Mutating a nanobody against Chlamydiia acylphosphatase

A methionine marks this site on acylphosphatase from Chlamydiia, lying on a β-strand beside a helix that offers both greasy and charged side chains. The binder is a nanobody. Every interface here is a computed model, and every effect on binding is predicted from those models rather than measured.

Target sequence: MIGNKHPLIEFHIIVTGRVQGVFFRAKTKDHADNLKLKGYVRNLSNGSVEICVIGEEIDTLLDALKKELLPVQIDEMKVLKRPLTKTYDDFTIKY

Starting nanobody: QVQLQQSGGGLVQAGGSLRLSCAASGRFFSVLSFGWFRQAPGKEREFVGGIRGLTDRTTYADSVRGRFTISRDDAKATVYLQMNSLKPEDTAVYYCATDESRSRPIRGPDYLIWGQGTQVTVSS

The predicted pose of the binder on its target:
Amino acid sequence: MIGNKHPLIEFHIIVTGRVQGVFFRAKTKDHADNLKLKGYVRNLSNGSVEICVIGEEIDTLLDALKKELLPVQIDEMKVLKRPLTKTYDDFTIKY
Amino acid sequence: QVQLQQSGGGLVQAGGSLRLSCAASGRFFSVLSFGWFRQAPGKEREFVGGIRGLTDRTTYADSVRGRFTISRDDAKATVYLQMNSLKPEDTAVYYCATDESRSRPIRGPDYLIWGQGTQVTVSS
Repeated sequence: MIGNKHPLIEFHIIVTGRVQGVFFRAKTKDHADNLKLKGYVRNLSNGSVEICVIGEEIDTLLDALKKELLPVQIDEMKVLKRPLTKTYDDFTIKY
Repeated sequence: QVQLQQSGGGLVQAGGSLRLSCAASGRFFSVLSFGWFRQAPGKEREFVGGIRGLTDRTTYADSVRGRFTISRDDAKATVYLQMNSLKPEDTAVYYCATDESRSRPIRGPDYLIWGQGTQVTVSS
């Protein structure tokens, strides 16, 4: 047993900018699937997008999203950490 | 492009404390990783420590472990280096740095965006 003090964490990344109605959720899912990440992506009522993600290659996902081209235009990404409260078998788009 | 504005520093007696600040302008602060480096006269720039944006996990060079602490404040888009139990050998110009294109931890000096540097002088 490794005496690890890191509890199981899911990351919630709030992405602002021109990110709704521009296929951003679909692009996020494609990247997440290629990286074998679990979780979901959904639009929020304030015009931002929430990405919930668990896995090892989350930095790689973020780097890929920073490179997305027009019409996607990301202004900011903010990271929130939450305890993992359920399991995810894949990465899905929530509506 | 991200810009880094440093503050803090100055002259302090051995055993004292200082806090350095590194304010970031631009996008992606919450997911950027930051590093602190220092360069004494006649020496190469060396890694002091870093903080990973995604996790807030910190790492430190052996020479400062236990005495220096890196933290950040997302609301102020600012990274801090708290330096305690300062020694004359800590005298150097201190630099903060980030990599706008990669979110992974910063370990070495290549391809970084640098702050302007701030002098720390520890007198015996």

Numbering runs sequentially along each chain, not by an antibody scheme. The nanobody's CDR1 lies over the target's Met77, CDR2 reaches Phe11, Asp59 and Lys81, and CDR3 meets the helix around Asp63. Each trial mutates the baseline, the best design so far, and is compared with it. Mutated residues are always the nanobody's.

1. The predicted verdict on Leu54Glu is a severely impaired binder. Leu54, in CDR2, rests against the target's Phe11, Ile58 and Val79, and the glutamate variant finds no reliable placement. Burying a carboxylate in that hydrophobic patch is probably too costly.

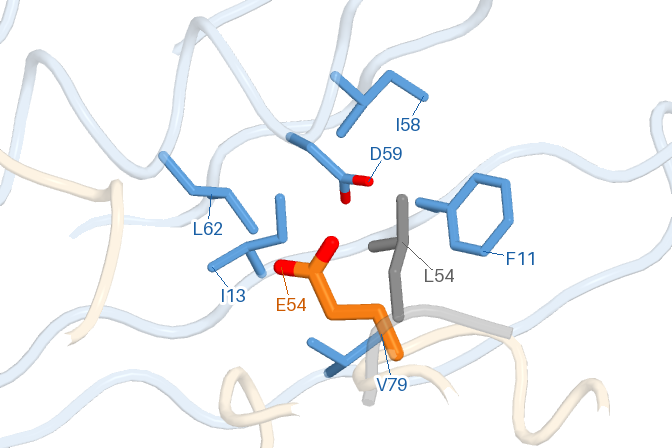
Leu54Glu overlaid on the earlier pose near target Phe11, Ile58 and Val79, with the old side chain gray, the new one orange and target residues blue. Dashes in these pictures mark polar contacts in a single prediction; the text counts only contacts that most of the models share.

2. With Arg27Tyr in place, predicted binding is much weaker than the baseline's. This CDR1 arginine hydrogen-bonds to the backbone of target Ile74 and lies along Asp75. The variant cannot be docked convincingly, perhaps because tyrosine lacks the flexible reach and positive charge that suit this acidic spot.

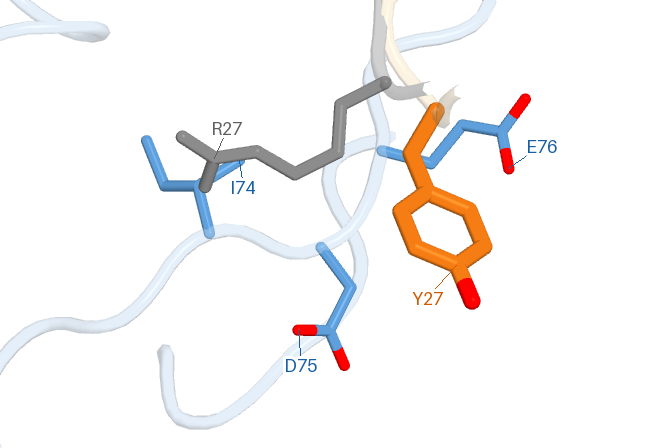
Arg27Tyr overlaid on the earlier pose, with target Ile74, Asp75 and Glu76.

3. Under Ser30Arg, Asp56Gln and Pro105Ala together, modelled binding is far worse. In the baseline, Ser30 grazes target residues 77 to 79, Asp56 forms a salt bridge with target Lys81, and Pro105 has no steady partner. The variant's placement is uncertain. Losing the salt bridge is a plausible cause, but the mutations cannot be separated.

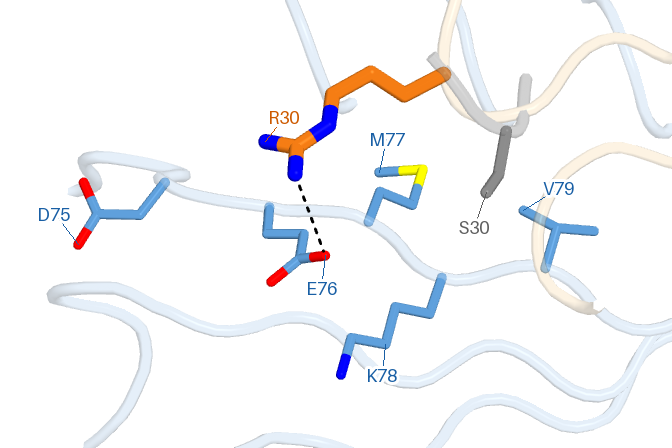
Ser30Arg beside the target stretch from Asp75 to Val79.

4. Arg102Lys comes out as an equivalent binder in the prediction. Either side chain at this CDR3 position only brushes target Asp63, and the charge is conserved, so little changes. Arginine stays.

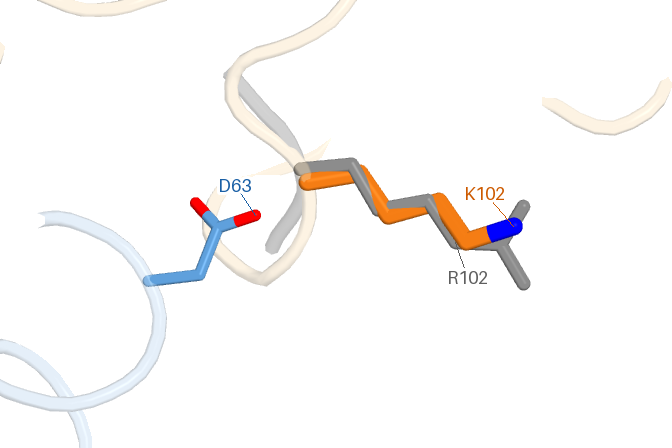
Arg102Lys with target Asp63.

5. With Val31Ile, expected binding is about the same as the baseline's. Isoleucine keeps this CDR1 position's contacts with target Leu62 and Met77 and also reaches Lys66, while the nanobody's Phe28 gains a backbone hydrogen bond to target Glu76. There seems to be room for the extra carbon but no reward, and valine is retained.

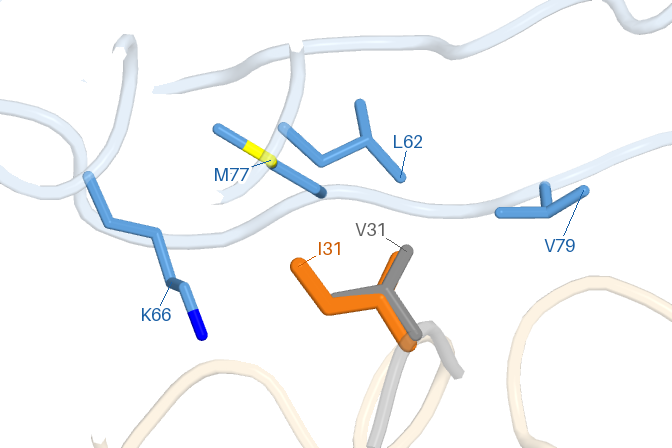
Val31Ile among target Leu62, Lys66, Met77 and Val79.

6. Under Thr55Ile, predicted binding is worse. Thr55, in CDR2, leans on target Phe11 and makes a backbone hydrogen bond with Lys81, whereas the variant has no dependable pose. Isoleucine might seem a good partner for phenylalanine, but its bulk or missing hydroxyl may unsettle the loop.

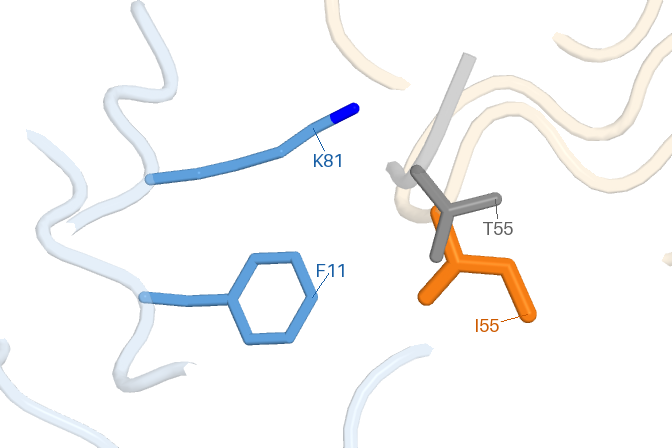
Thr55Ile with target Phe11 and Lys81.

7. The computed verdict on Arg52His is an improved binder. The CDR2 arginine forms a salt bridge with target Asp59, while histidine hydrogen-bonds to that aspartate and sits against it. A compact ring may fit here better than a long, mobile chain, even without the ion pair. His52 enters the baseline.

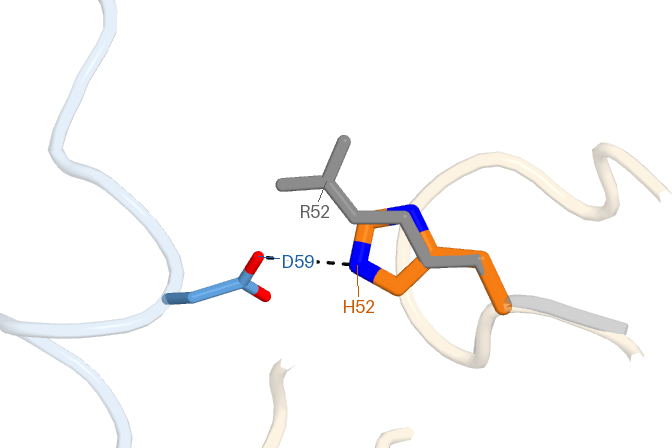
Arg52His with target Asp59.

8. With Val31Thr in place, modelled binding is far weaker than the baseline's. Threonine still touches target Leu62 and Met77 and adds a hydrogen bond to Lys66, and the Phe28 backbone bond to target Glu76 appears again. However, the nanobody's Leu54 slips from target Phe11 toward Asp59 and Leu62, Glu100 loses its backbone bond to target Lys66, and Arg104 leaves target Asp59. Since isoleucine is tolerated, the likely problem is a hydroxyl on a greasy surface.

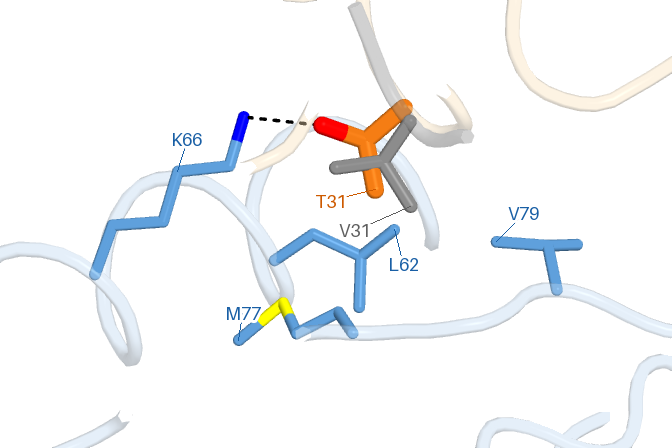
Val31Thr among target Leu62, Lys66, Met77 and Val79.

9. Under Leu54Ile, expected binding is much worse. Isoleucine keeps target Phe11 and Ile58 but trades Val79 for Asp59 and Leu62. Hydrophobicity alone apparently does not suffice, and branching nearer the backbone may keep the side chain from spanning the patch as leucine does.

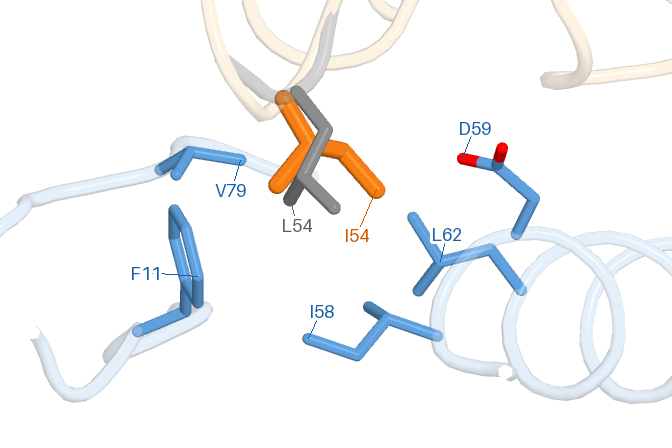
Leu54Ile among target Phe11, Ile58, Asp59, Leu62 and Val79.

10. Arg102Asn is predicted to give a badly impaired binder. Arginine here only skims target Asp63 and Lys66, and asparagine skims Asp63, yet the nanobody shifts and its Arg104 loses a hydrogen bond to target Thr60. Such light contacts explain little. As lysine is tolerated, positive charge near the helix's aspartates may be what matters.

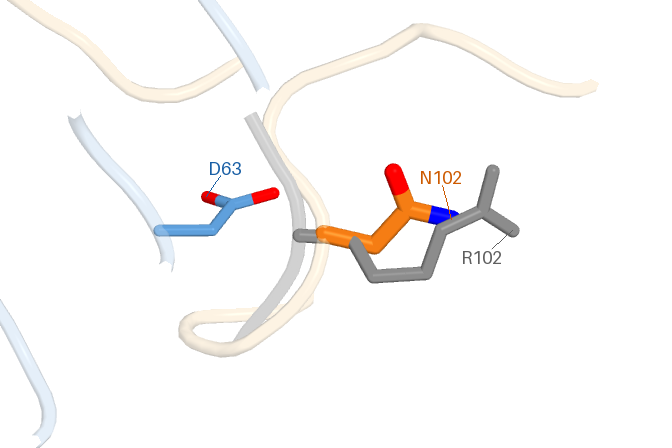
Arg102Asn with target Asp63.

11. With Ser30Trp, Asp56Gln and Ser103Leu in place, computed binding is far weaker than the baseline's. Ser30 touches target Lys78, and Asp56 pairs with target Lys81. Ser103, in CDR3, nestles against target Asp59 and Leu62 and hydrogen-bonds to Asp63 and Lys66. The variant settles into no trustworthy pose. Leucine cannot replace serine's side-chain bonds, though tryptophan's bulk or the lost charge could also be responsible.

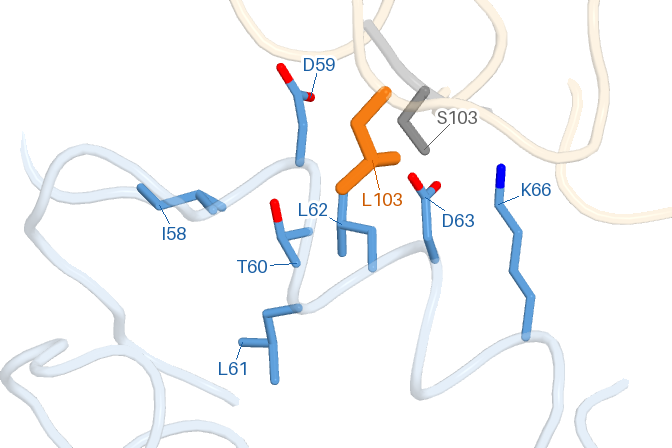
Ser103Leu overlaid on the earlier pose, with target Asp59, Leu62, Asp63 and Lys66.

12. Under Phe28Ile, predicted binding is much worse. The CDR1 phenylalanine lies against target Lys66, Ile74 and Met77, bridging helix and strand. With isoleucine the docking becomes uncertain, which suggests that a smaller, branched side chain cannot cover what the flat ring does.

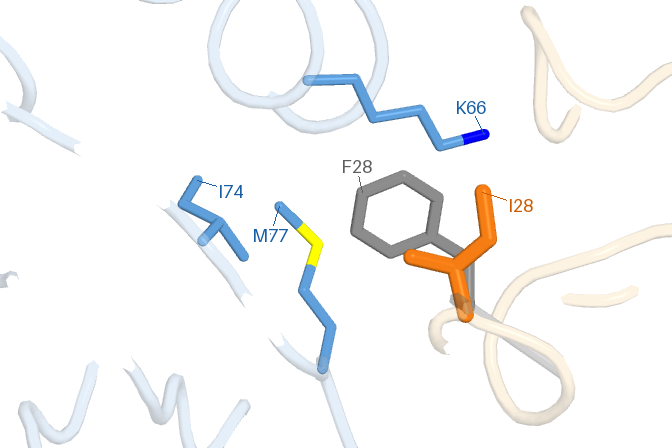
Phe28Ile overlaid on the earlier pose, with target Lys66, Ile74 and Met77.

13. The modelled verdict on Leu54Gly is a greatly impaired binder. Glycine leaves nothing to fill the space between target Phe11, Ile58 and Val79, and no convincing complex emerges. Alongside glutamate and isoleucine, this points to a patch that needs both leucine's greasiness and its shape.

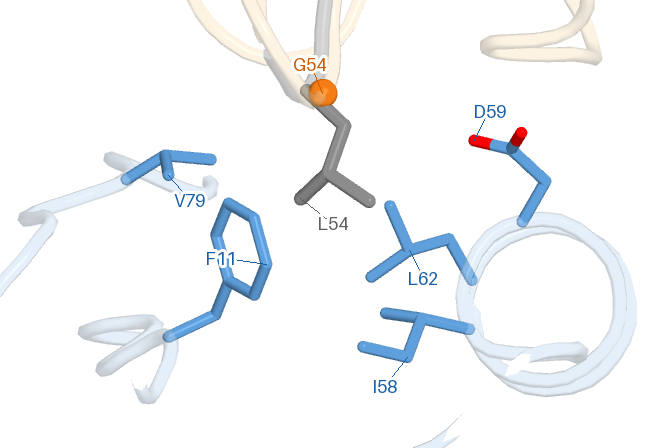
Leu54Gly overlaid on the earlier pose, with target Phe11, Ile58 and Val79.

14. With Ser101Lys, predicted binding is stronger than the baseline's. Serine at this CDR3 position has only glancing contact with target Asp63, as does lysine with Asp63 and Lys66. The nanobody's Ser30 gains a hydrogen bond to the backbone of target Val79, while Arg104 lets go of target Asp59 and Thr60. The contacts do not clearly explain the gain, though added positive charge near the aspartates may help. Lys101 is carried forward.

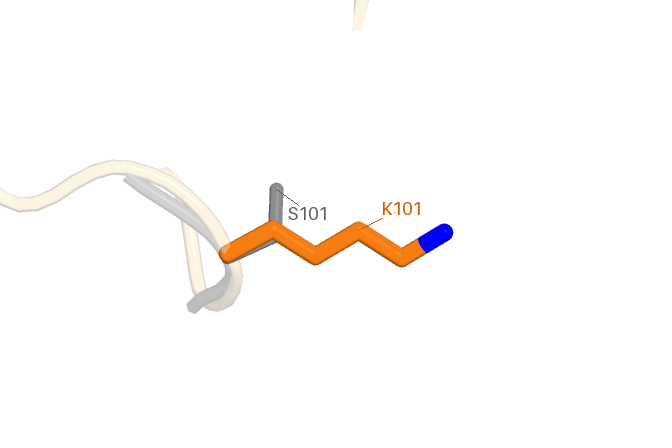
Ser101Lys, with no target residue close enough to be drawn.

15. Under Phe28Met, Leu54Ile and Ser103Asn together, expected binding is far worse. These alter the ring on target Met77, the leucine on target Phe11 and the serine bonded to target Asp63 and Lys66, and the variant cannot be placed reliably. Leu54Ile is damaging alone on an earlier baseline, so the other mutations cannot be judged.

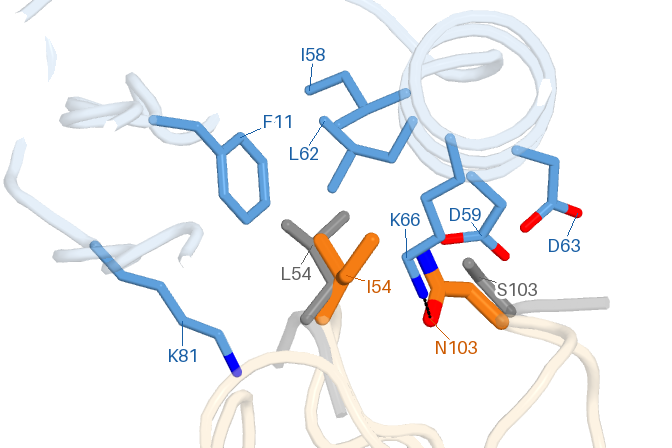
Leu54Ile and Ser103Asn with target Phe11, Ile58, Asp59, Leu62, Asp63, Lys66 and Lys81.

16. Glu100Pro yields an equivalent binder by prediction. In CDR3, Glu100's backbone hydrogen bond with target Lys66 gives way to a faint contact, while the nanobody's Phe28 picks up target Glu76 and His52 settles against target Asp59. These changes may offset one another. Glutamate stays.

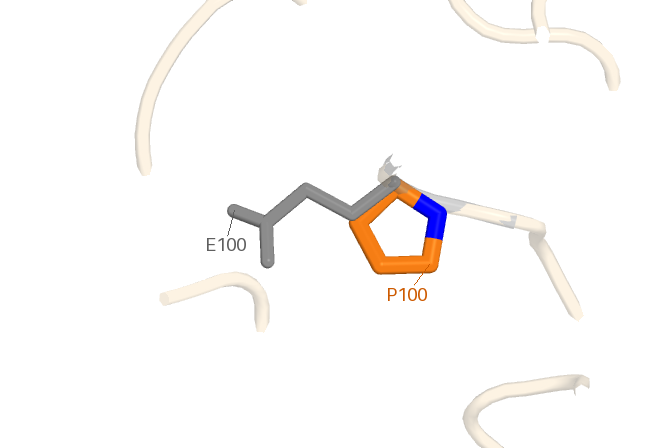
Glu100Pro, with no target residue near enough to be drawn.

17. With Ser30Gly, Thr55Ser and Arg102Lys in place, modelled binding is stronger than the baseline's. Gly30 gives up serine's contact with target Lys78 and its bond to the Val79 backbone, merely grazing Met77 and Val79. Ser55 loses target Phe11 but keeps the backbone bond with Lys81, and Lys102 stays at the fringe of target Asp63 and Lys66. The contacts do not account for the gain, although smaller side chains may let the loops sit more comfortably. Arg102Lys alone is neutral on an earlier baseline, but no single mutation can be credited here. All three are kept.

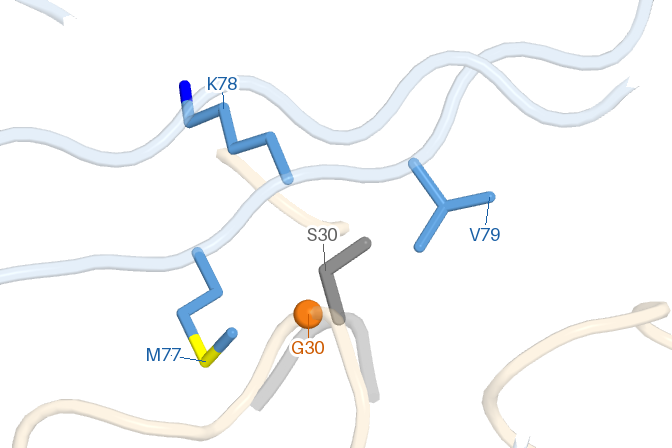
Ser30Gly beside target Met77, Lys78 and Val79.

The best design overall carries Ser30Gly, Arg52His, Thr55Ser, Ser101Lys and Arg102Lys. It is predicted to bind far better than the starting nanobody, with moderate confidence in the modelled interface.

Final nanobody: QVQLQQSGGGLVQAGGSLRLSCAASGRFFGVLSFGWFRQAPGKEREFVGGIHGLSDRTTYADSVRGRFTISRDDAKATVYLQMNSLKPEDTAVYYCATDEKKSRPIRGPDYLIWGQGTQVTVSS

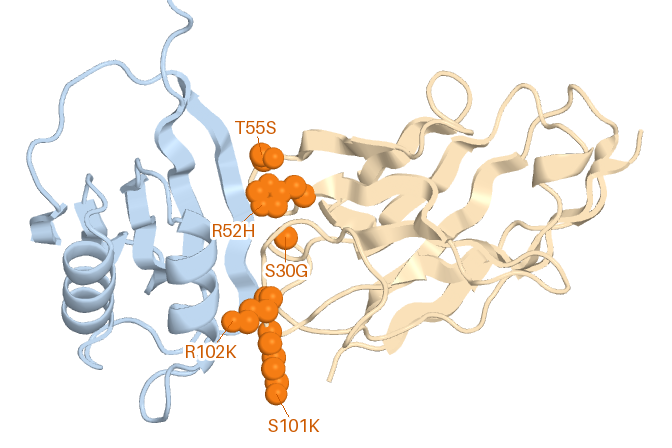
The final complex, with the target pale blue, the nanobody pale orange and side chains that differ from the start as orange spheres.

For this target, the predictions favor a closely fitted hydrophobic center: Leu54 on the target's Phe11, Ile58 and Val79, an aromatic Phe28 on its Lys66, Ile74 and Met77, and valine or isoleucine at nanobody position 31 on its Leu62 and Met77. Around these they favor Arg27 at the target's Ile74 backbone, His52 at its Asp59, and positive side chains at nanobody positions 101 and 102. Ser103 bonds to the target's Asp63 and Lys66 and looks worth keeping, as does Asp56, although neither is tested alone. Small residues at nanobody positions 30 and 55 do well in combination.

The predictions argue against glutamate, glycine or even isoleucine at nanobody position 54, a hydroxyl at 31, tyrosine at 27, isoleucine at 28 or 55, and asparagine at 102. On this surface they appear to reward shape and well-placed charge more than added contacts.